# Redesigning a Two-Helix Minibinder, One Step at a Time

The target is methylmalonyl-CoA/ethylmalonyl-CoA epimerase from Paenibacillus.

Target sequence: MQAETNEFTFHHIGLACHSLAAEIEAHESLGYVIEGTPFHDPLQRINGIFMVNGPIRIELIEPAGEYSPVRNILTKGLKMYHQCFECTNIHKAISDLEAQGARVIVSPTPAVVFNGRTITFLMLRTLLIVELIQV

Starting binder, the first reference: GDEEFDEEFEEAVEEAEEEFDEIWDEYVEQEEQLAKELEELIERGASPEEINKILRKFWDAFFAAFDKYDEIFEDVFEFYEERRRRRRRR

Predicted complex (target, then binder):
């Protein structure tokens, strides 16, 4: 077990959309380029793709099916709804953030897009939704 | 005066914060139960469909709690704006 200081490294901003194709076209107009290939996560019921523009990486996310939780985000009119960071020790990161008032949204679970690496979602006291990826 | 308004607003905010804590305390209990279920599913190699059902429950519980939080916050904001507008009209 590593007991080092837990460091957060920015990974991406999550962006909900009704259609990947339409959103990709819109972001290409702003200079974004696709990074990697489209993916499907049957656990989250989403389809996604990454795009980059300089240091900025976005994860475009569309619902895959009627019961995708991304539909709730879209119903509220939200687009950029979370930031994602890699962390050295996800359980310690959760504990540290909870001590600062964060609330867990989704407990640690494997993520297909990250080859089974563990992720979690929290809401900070300031209402920012944060995704963490276990390095 | 303005001092009385400030005190009334501060009390409303404090009451809302207590309600907020109660809502999220209830949510934490739900989340803890779901976390146990998810852990068991992952441990036994459950299918993506089974895991998806639990992940949806996490998000459903979160949105239900968040909707209650939004309602409380909107009530406090409306209280503040109504009182502020009335004082400015004088």
């Amino acid at each position: 077990m590593q007991a080092e200081t837990n460091e957060f490294t920015f990974h991406h901003i999550g962006l909900a959309c009704h259609s990947l194709a339409a959103e990709i076209e819109a972001h290409e107009s702003l200079g974004y380029v696709i990074e990697g290939t489209p993916f499907h996560d049957p656990l989250q019921r989403i389809n996604g793709i990454f795009m980059v523009n300089g240091p900025i990486r976005i994860e475009l996310i569309e619902p895959a099916g009627e019961y995708s939780p991304v539909r709730n985000i879209l119903t509220k009119g939200l687009k950029m709804y979370h930031q994602c960071f890699e962390c050295t020790n996800i359980h310690k990161a959760i504990s540290d953030l909870e001590a600062q008032g964060a609330r867990v949204i989704v407990s640690p679970t494997p993520a297909v897009v990250f080859n089974g690496r563990t992720i979690t979602f929290l809401m900070l006291r300031t209402l920012l939704i944060v995704e963490l990826i276990q390095v | 005066g303005d001092e009385e308004f400030d005190e009334e607003f501060e009390e409303a905010v404090e009451e809302a914060e207590e309600e907020f804590d109660e809502i999220w305390d209830e949510y934490v209990e739900q989340e803890e139960q779901l976390a146990k279920e998810l852990e068991e599913l992952i441990e036994r190699g459950a299918s993506p469909e089974e895991i998806n059902k639990i992940l949806r429950k996490f998000w459903d519980a979160f949105f239900a709690a968040f909707d209650k939080y939004d309602e409380i916050f909107e009530d406090v904001f409306e209280f503040y704006e109504e009182r502020r507008r009335r004082r400015r009209r004088r």

Every structure here is a computed model, and whether a mutation strengthened, weakened or preserved binding was likewise predicted, not measured.

## Step 1: F58Q

F58 sat on helix 2 of the binder, where its ring packed on the target's I105, V106 and S107. The mutation put glutamine there. Predicted affinity increased, and F58Q was carried into the reference. Q58 still packed on V106 and formed a hydrogen bond with S107. Elsewhere, the binder's D21 lost its salt bridge with the target's R103, while L38 and I42 gained packing on S107 and T109. A likely reason for the gain is that a polar side chain suits the polar serine better than a phenylalanine does.

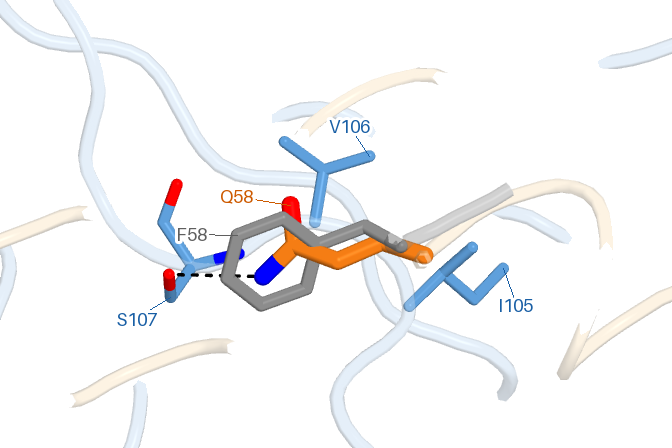
Close-up of F58Q, with the old side chain in gray, the new one in orange and the target's I105, V106 and S107 in blue. Throughout, dashed lines are the polar contacts of just the one model drawn; the text counts only contacts that most of the models share.

## Step 2: L55Q

L55, also on helix 2, packed on the target's L43 and T109. The mutation replaced this greasy side chain with a polar one of similar length. The change was computed to be unfavorable, so the reference stayed as it was. Q55 made a hydrogen bond with T109 and still packed on it, but contact with L43 was gone. The new bond probably did not repay the lost hydrophobic contact.

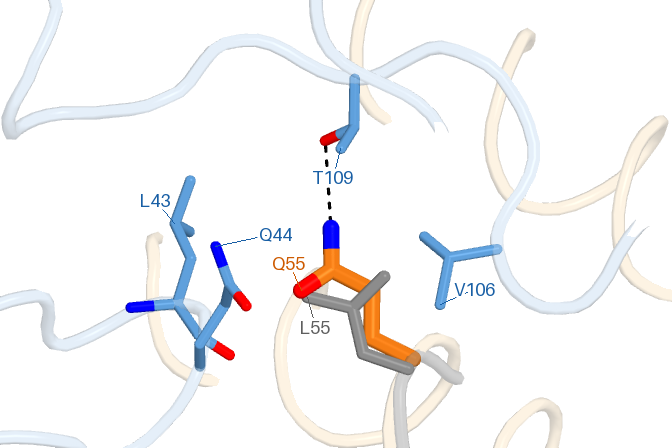
Close-up of L55Q beside the target's L43, Q44, V106 and T109.

## Step 3: E49M and F63Y

Two helix 2 positions changed together. E49 lay near the target's R45 with only marginal contact, while F63 packed on N72, I73 and K76. Predicted affinity fell, and neither mutation was kept. M49 found no steady partner. Y63 packed on P69, N72 and I73 but no longer on K76, and the binder's I42 lost its contact with P110. Tyrosine's added hydroxyl may sit less well in this mostly greasy contact, but the pair was never separated, so the fault cannot be assigned.

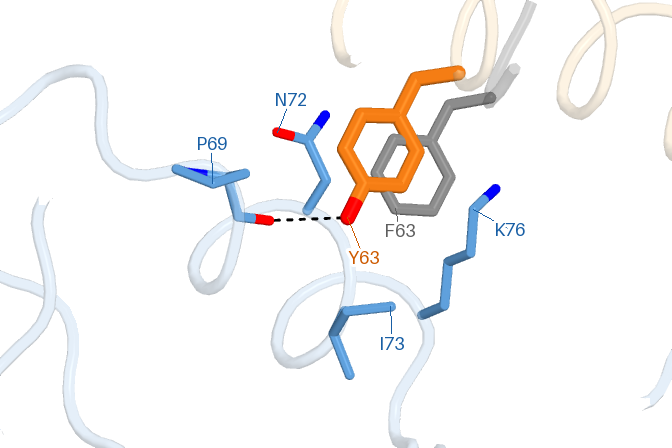
Close-up of F63Y beside the target's P69, N72, I73 and K76.

## Step 4: Y27H

Y27, on helix 1, used its side chain to hydrogen-bond to the backbone of the target's V104. The mutation exchanged tyrosine for the smaller histidine. Predicted affinity decreased, and Y27 was retained. H27 bonded to the backbone of I105 instead and packed on that residue, while the whole binder shifted in the model. D25 gained a salt bridge with R103 and F20 reached L127, but L38 and I42 lost their contacts with S107 and T109. Histidine's smaller size may have favored the shift, which seems to have cost more than it gained.

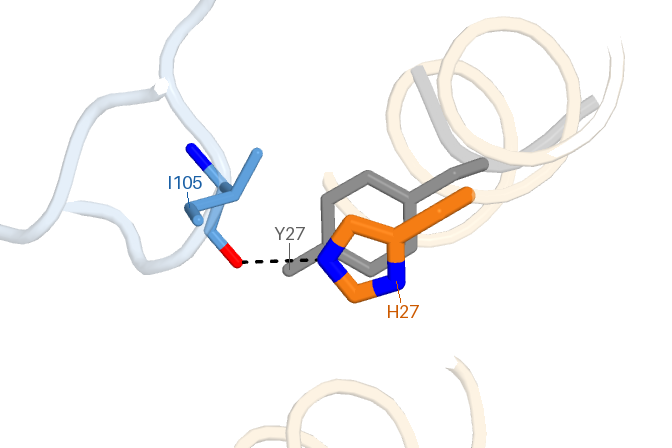
Close-up of Y27H beside the target's I105, with the old binder laid onto the new pose.

## Step 5: E31G and W59Y

This step paired a mutation on each helix. E31, on helix 1, packed on the target's V104; W59, on helix 2, packed on P69, I105, V106 and F121. The pair was computed to be strongly unfavorable, and the reference did not change. The prediction no longer placed the binder reliably, so there are no new contacts to read. Both replacements are smaller than the originals, and lost packing is a plausible cause, though the step cannot say which mutation mattered more.

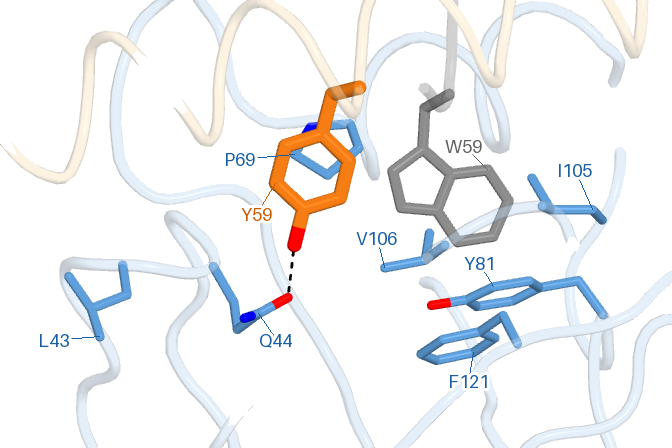
Close-up of W59Y beside the target's L43, Q44, P69, Y81, I105, V106 and F121.

## Step 6: F62E

F62, on helix 2, packed on the target's I105, M123 and I129, a wholly hydrophobic set of neighbors. The mutation placed a negatively charged glutamate among them. Predicted affinity fell sharply, and F62 stayed. No dependable binding pose remained in the model. The likely reason is simple: a charge is poorly matched to greasy surroundings that offer it no partner.

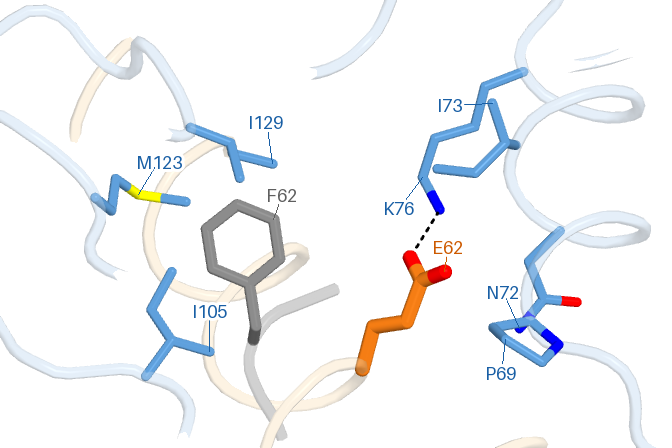
Close-up of F62E beside the target's P69, N72, I73, K76, I105, M123 and I129.

## Step 7: L55I

Position 55 was tested again, this time with another hydrocarbon. L55 packed on the target's L43 and T109; isoleucine has the same number of atoms but branches closer to the backbone. The change was computed to be favorable, and L55I joined F58Q in the reference. I55 kept both contacts and added Q44 and V106. Its different shape probably fills this site better while remaining hydrophobic, which the glutamine of step 2 did not.

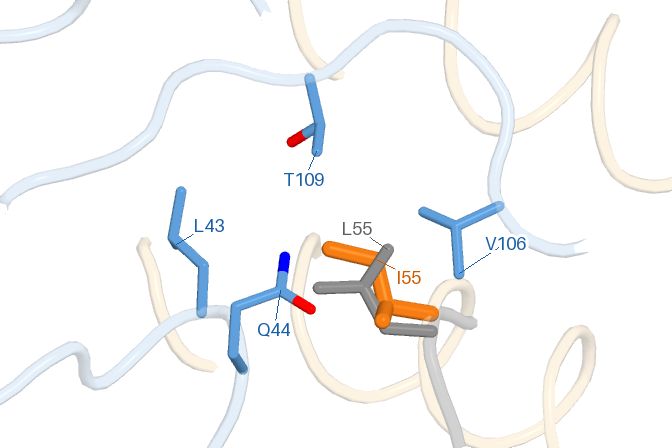
Close-up of L55I beside the target's L43, Q44, V106 and T109.

## Step 8: E31H

E31, on helix 1, packed on the target's V104 without a hydrogen bond. The mutation replaced its negative charge with histidine's aromatic ring, which can both pack and hydrogen-bond. Predicted affinity rose, and E31H entered the reference. H31 packed on V104 and I105 and hydrogen-bonded to the backbone of both, while Q58 gained a bond to the backbone of S107. The ring's double ability is the probable source of the gain.

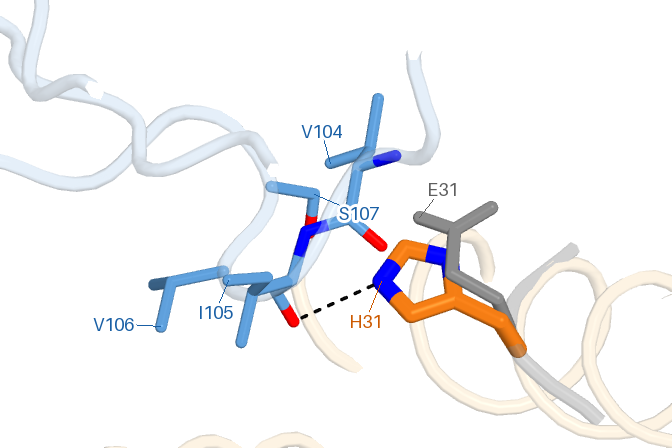
Close-up of E31H beside the target's V104, I105, V106 and S107.

## Step 9: A35Y and Q58W

A35, on helix 1, made only marginal contact with the target's S107. Q58, on helix 2, packed on V106 and hydrogen-bonded to both the side chain and the backbone of S107. Both mutations introduced large aromatic side chains. Predicted affinity dropped by a wide margin, and both were discarded. The model held no trustworthy pose. Too much bulk around S107 is a reasonable suspicion, but the two mutations were not tested apart.

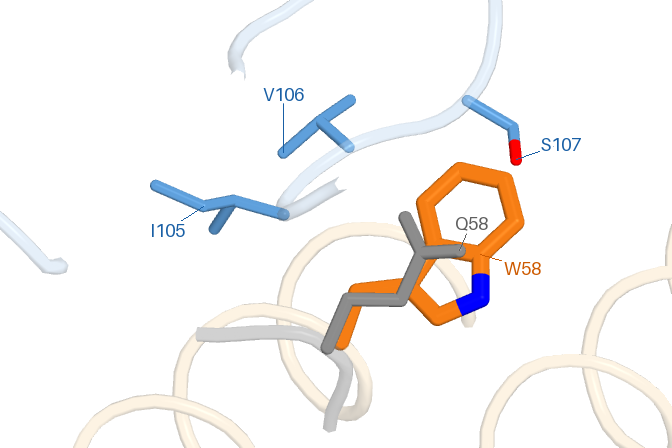
Close-up of Q58W beside the target's I105, V106 and S107.

## Step 10: I55S

I55 packed on the target's L43, V106 and T109. The mutation cut it down to serine, which is small and polar. This was computed to be highly unfavorable, and I55 remained. S55 kept only marginal contact with V106 and T109 and none with L43. The binder's D70 gained a salt bridge with K76, yet I42 lost T109 and P110, and H31 lost its bond to the backbone of I105. Serine is probably too short and too polar to replace the lost packing.

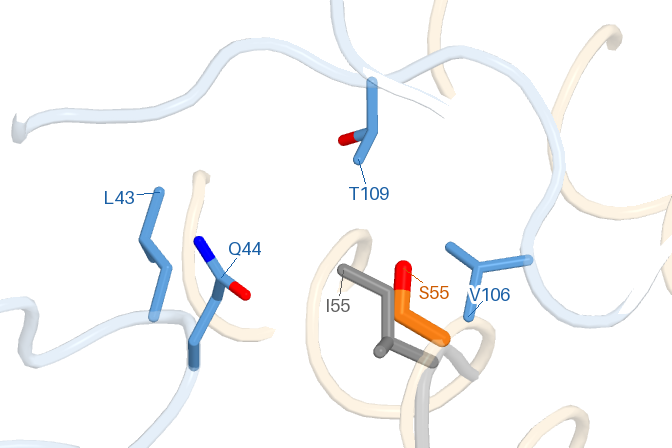
Close-up of I55S beside the target's L43, Q44, V106 and T109.

## Step 11: I51K

I51, on helix 2, packed on the target's L43. The mutation exchanged it for lysine, a long side chain with a charged end. Predicted affinity was essentially unchanged, and the reference kept I51. K51 still packed on L43, R56 gained contact with P69, and Q58 lost its packing on V106. Lysine's long hydrocarbon portion may stand in for isoleucine here.

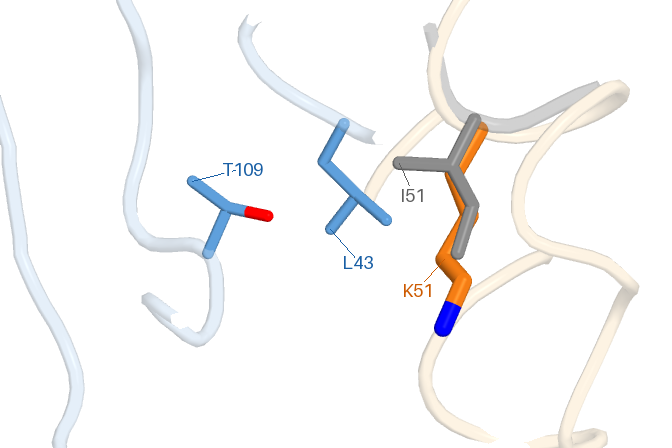
Close-up of I51K beside the target's L43 and T109.

## Step 12: Y27I and F62Q

Y27, on helix 1, hydrogen-bonded to the backbone of the target's V104, and F62, on helix 2, packed on I105, M123 and I129. Isoleucine and glutamine took their places. Predicted affinity fell steeply, and neither was adopted. I27 had no steady contact, and its side chain cannot hydrogen-bond. Q62 kept I105 and M123 but lost I129, which F66 partly covered by packing on I129 and L127. The lost bond and the lost aromatic packing may both have contributed, in unknown shares.

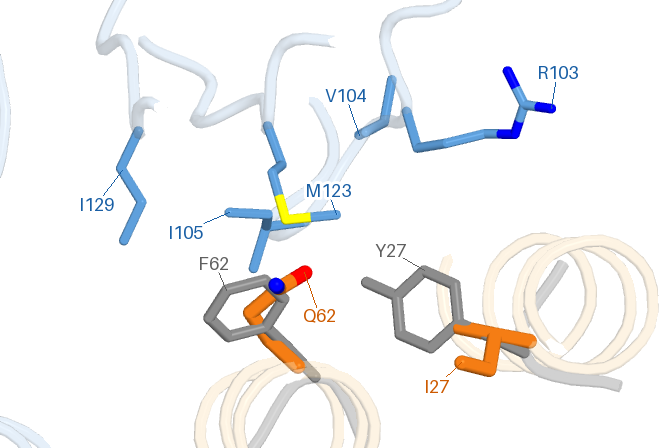
Close-up of Y27I and F62Q beside the target's R103, V104, I105, M123 and I129.

## Step 13: E49T

E49, on helix 2, came close to the target's R45 but made little contact. Here it changed alone, to the smaller, uncharged threonine. Predicted affinity held level, and the reference kept E49. T49 made no steady contact. Since the glutamate had contributed so little at the interface, there was probably little to lose.

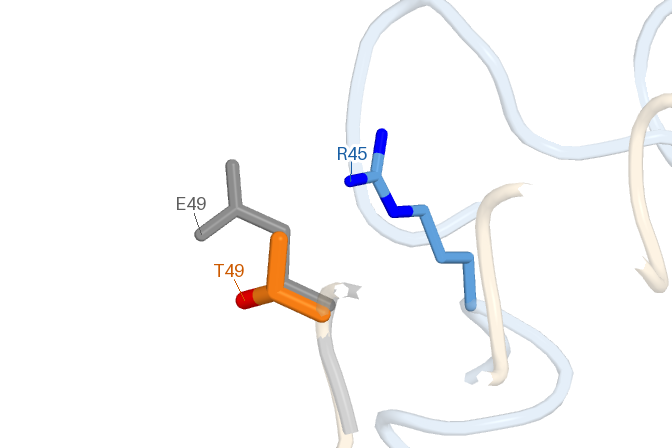
Close-up of E49T beside the target's R45.

## Step 14: I55T and W59R

Both mutations fell on helix 2. I55 packed on the target's L43, V106 and T109, and W59 on P69, I105, V106 and F121. The pair was computed to be severely unfavorable, and the reference stood. T55 kept V106 and T109 but lost L43. R59 made only marginal contact with P69, I105 and V106, and none with F121. Trading hydrophobic surface for polarity and charge probably hurt, though the two effects cannot be separated.

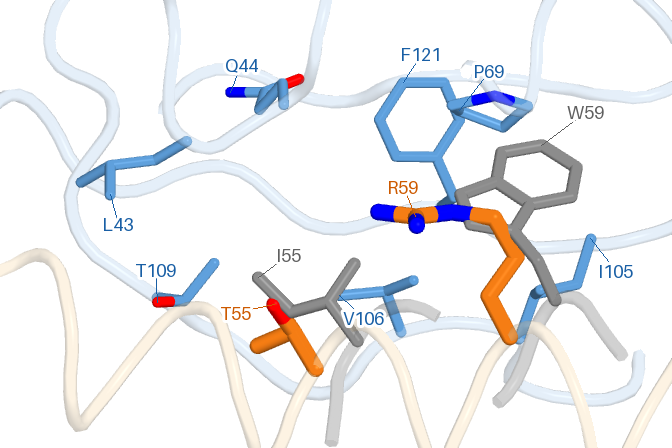
Close-up of I55T and W59R beside the target's L43, Q44, P69, I105, V106, T109 and F121.

## Step 15: Q58K

Q58 packed on the target's V106 and hydrogen-bonded to S107 through both its side chain and its backbone. The mutation replaced the neutral glutamine with positively charged lysine. Predicted affinity decreased greatly, and Q58 was kept. With no reliable pose, the contacts do not explain the result. The added charge is one possible cause.

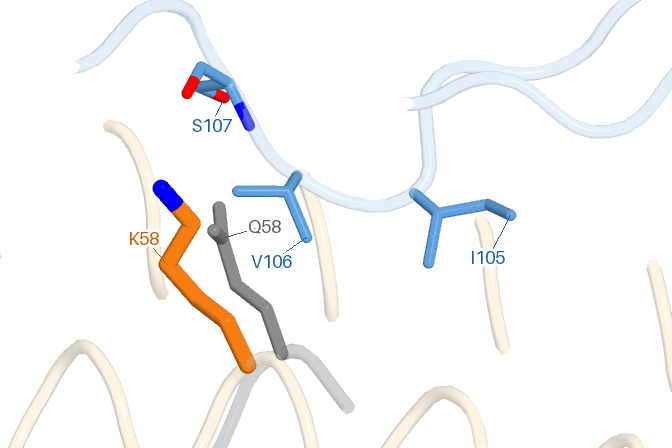
Close-up of Q58K beside the target's I105, V106 and S107.

## Step 16: H31Q and I55Q

H31, on helix 1, packed on the target's V104 and I105 and hydrogen-bonded to both backbones. I55, on helix 2, packed on L43, V106 and T109. Both became glutamine. Predicted affinity fell heavily, and both mutations were dropped. Q31 kept only the bond to the backbone of I105. Q55 hydrogen-bonded to T109 and packed on it and V106, but lost L43, as in step 2. Less packing at both positions is the likely reason, with the shares unresolved.

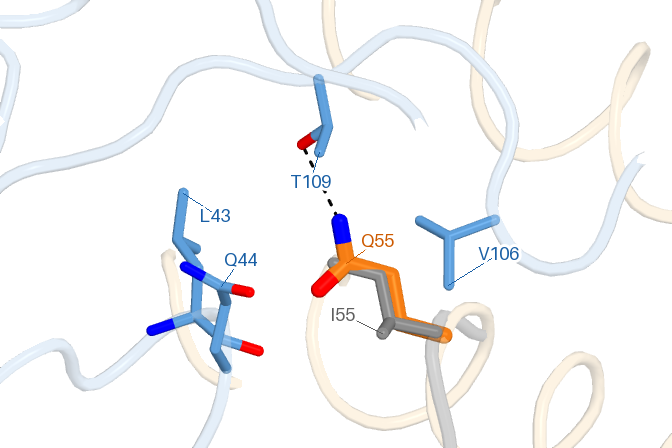
Close-up of I55Q beside the target's L43, Q44, V106 and T109.

## Step 17: V28E and N52G

V28, on helix 1, made marginal contact with the target's R103. N52, on helix 2, packed on L43 and R45 and hydrogen-bonded to R45 and to the backbone of L43. The mutations brought a negative charge to the first position and removed the side chain from the second. The pair was computed to be favorable, and both entered the reference. E28 formed a salt bridge with R103, while G52 kept only marginal contacts. The opposite charges offer a plausible reason for the gain; why losing N52's contacts did not outweigh it is unexplained, and neither mutation was tested alone.

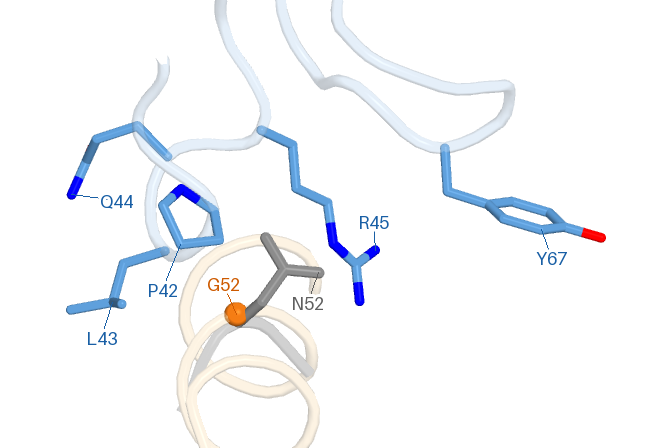
Close-up of N52G beside the target's P42, L43, Q44, R45 and Y67.

## The final design

The best design overall was the one from step 17, carrying F58Q, L55I, E31H, V28E and N52G. Its predicted affinity was far higher than that of the starting binder.

Final binder sequence: GDEEFDEEFEEAVEEAEEEFDEIWDEYEEQHEQLAKELEELIERGASPEEIGKIIRKQWDAFFAAFDKYDEIFEDVFEFYEERRRRRRRR

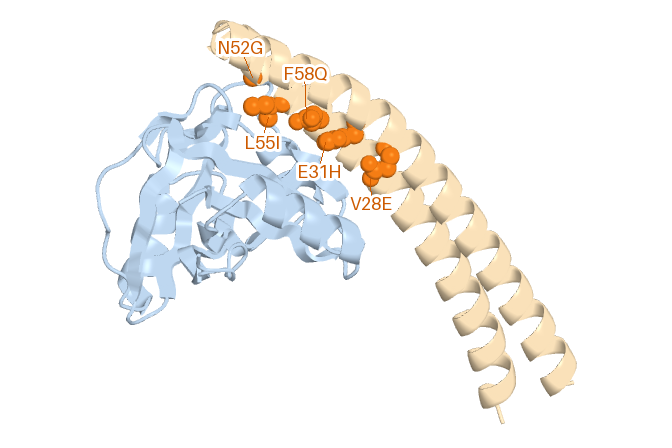
The whole final complex, with the target in pale blue, the binder in pale orange and the side chains that differ from the start as orange spheres.

## What this target wants from a binder

The predictions favor a hydrophobic core on helix 2, edged with well-placed polar groups. Position 62 calls for a large aromatic side chain against I105, M123 and I129: glutamate alone was strongly unfavorable, and glutamine fared badly in a pair. Tryptophan at 59 appears similarly valuable, although its replacements were tested only alongside other mutations. Position 55 favors a branched hydrocarbon, isoleucine over leucine. Every polar substitute there lost contact with L43 and came with a predicted loss, even when it bonded to T109.

Near S107, position 58 favors neutral, polar glutamine over phenylalanine, and lysine should be avoided. On helix 1, tyrosine at 27 and histidine at 31 suit the exposed backbone of V104 and I105, where side chains that can hydrogen-bond find partners. An acidic residue at 28 is a sensible match for R103, though its benefit was seen only together with N52G.

Not every position is demanding. Position 51 accepted lysine and position 49 accepted threonine with little predicted change, which makes them reasonable places to adjust other properties. The main things to avoid are charge or lost bulk in the hydrophobic core, and a new hydrogen bond bought at the price of good packing.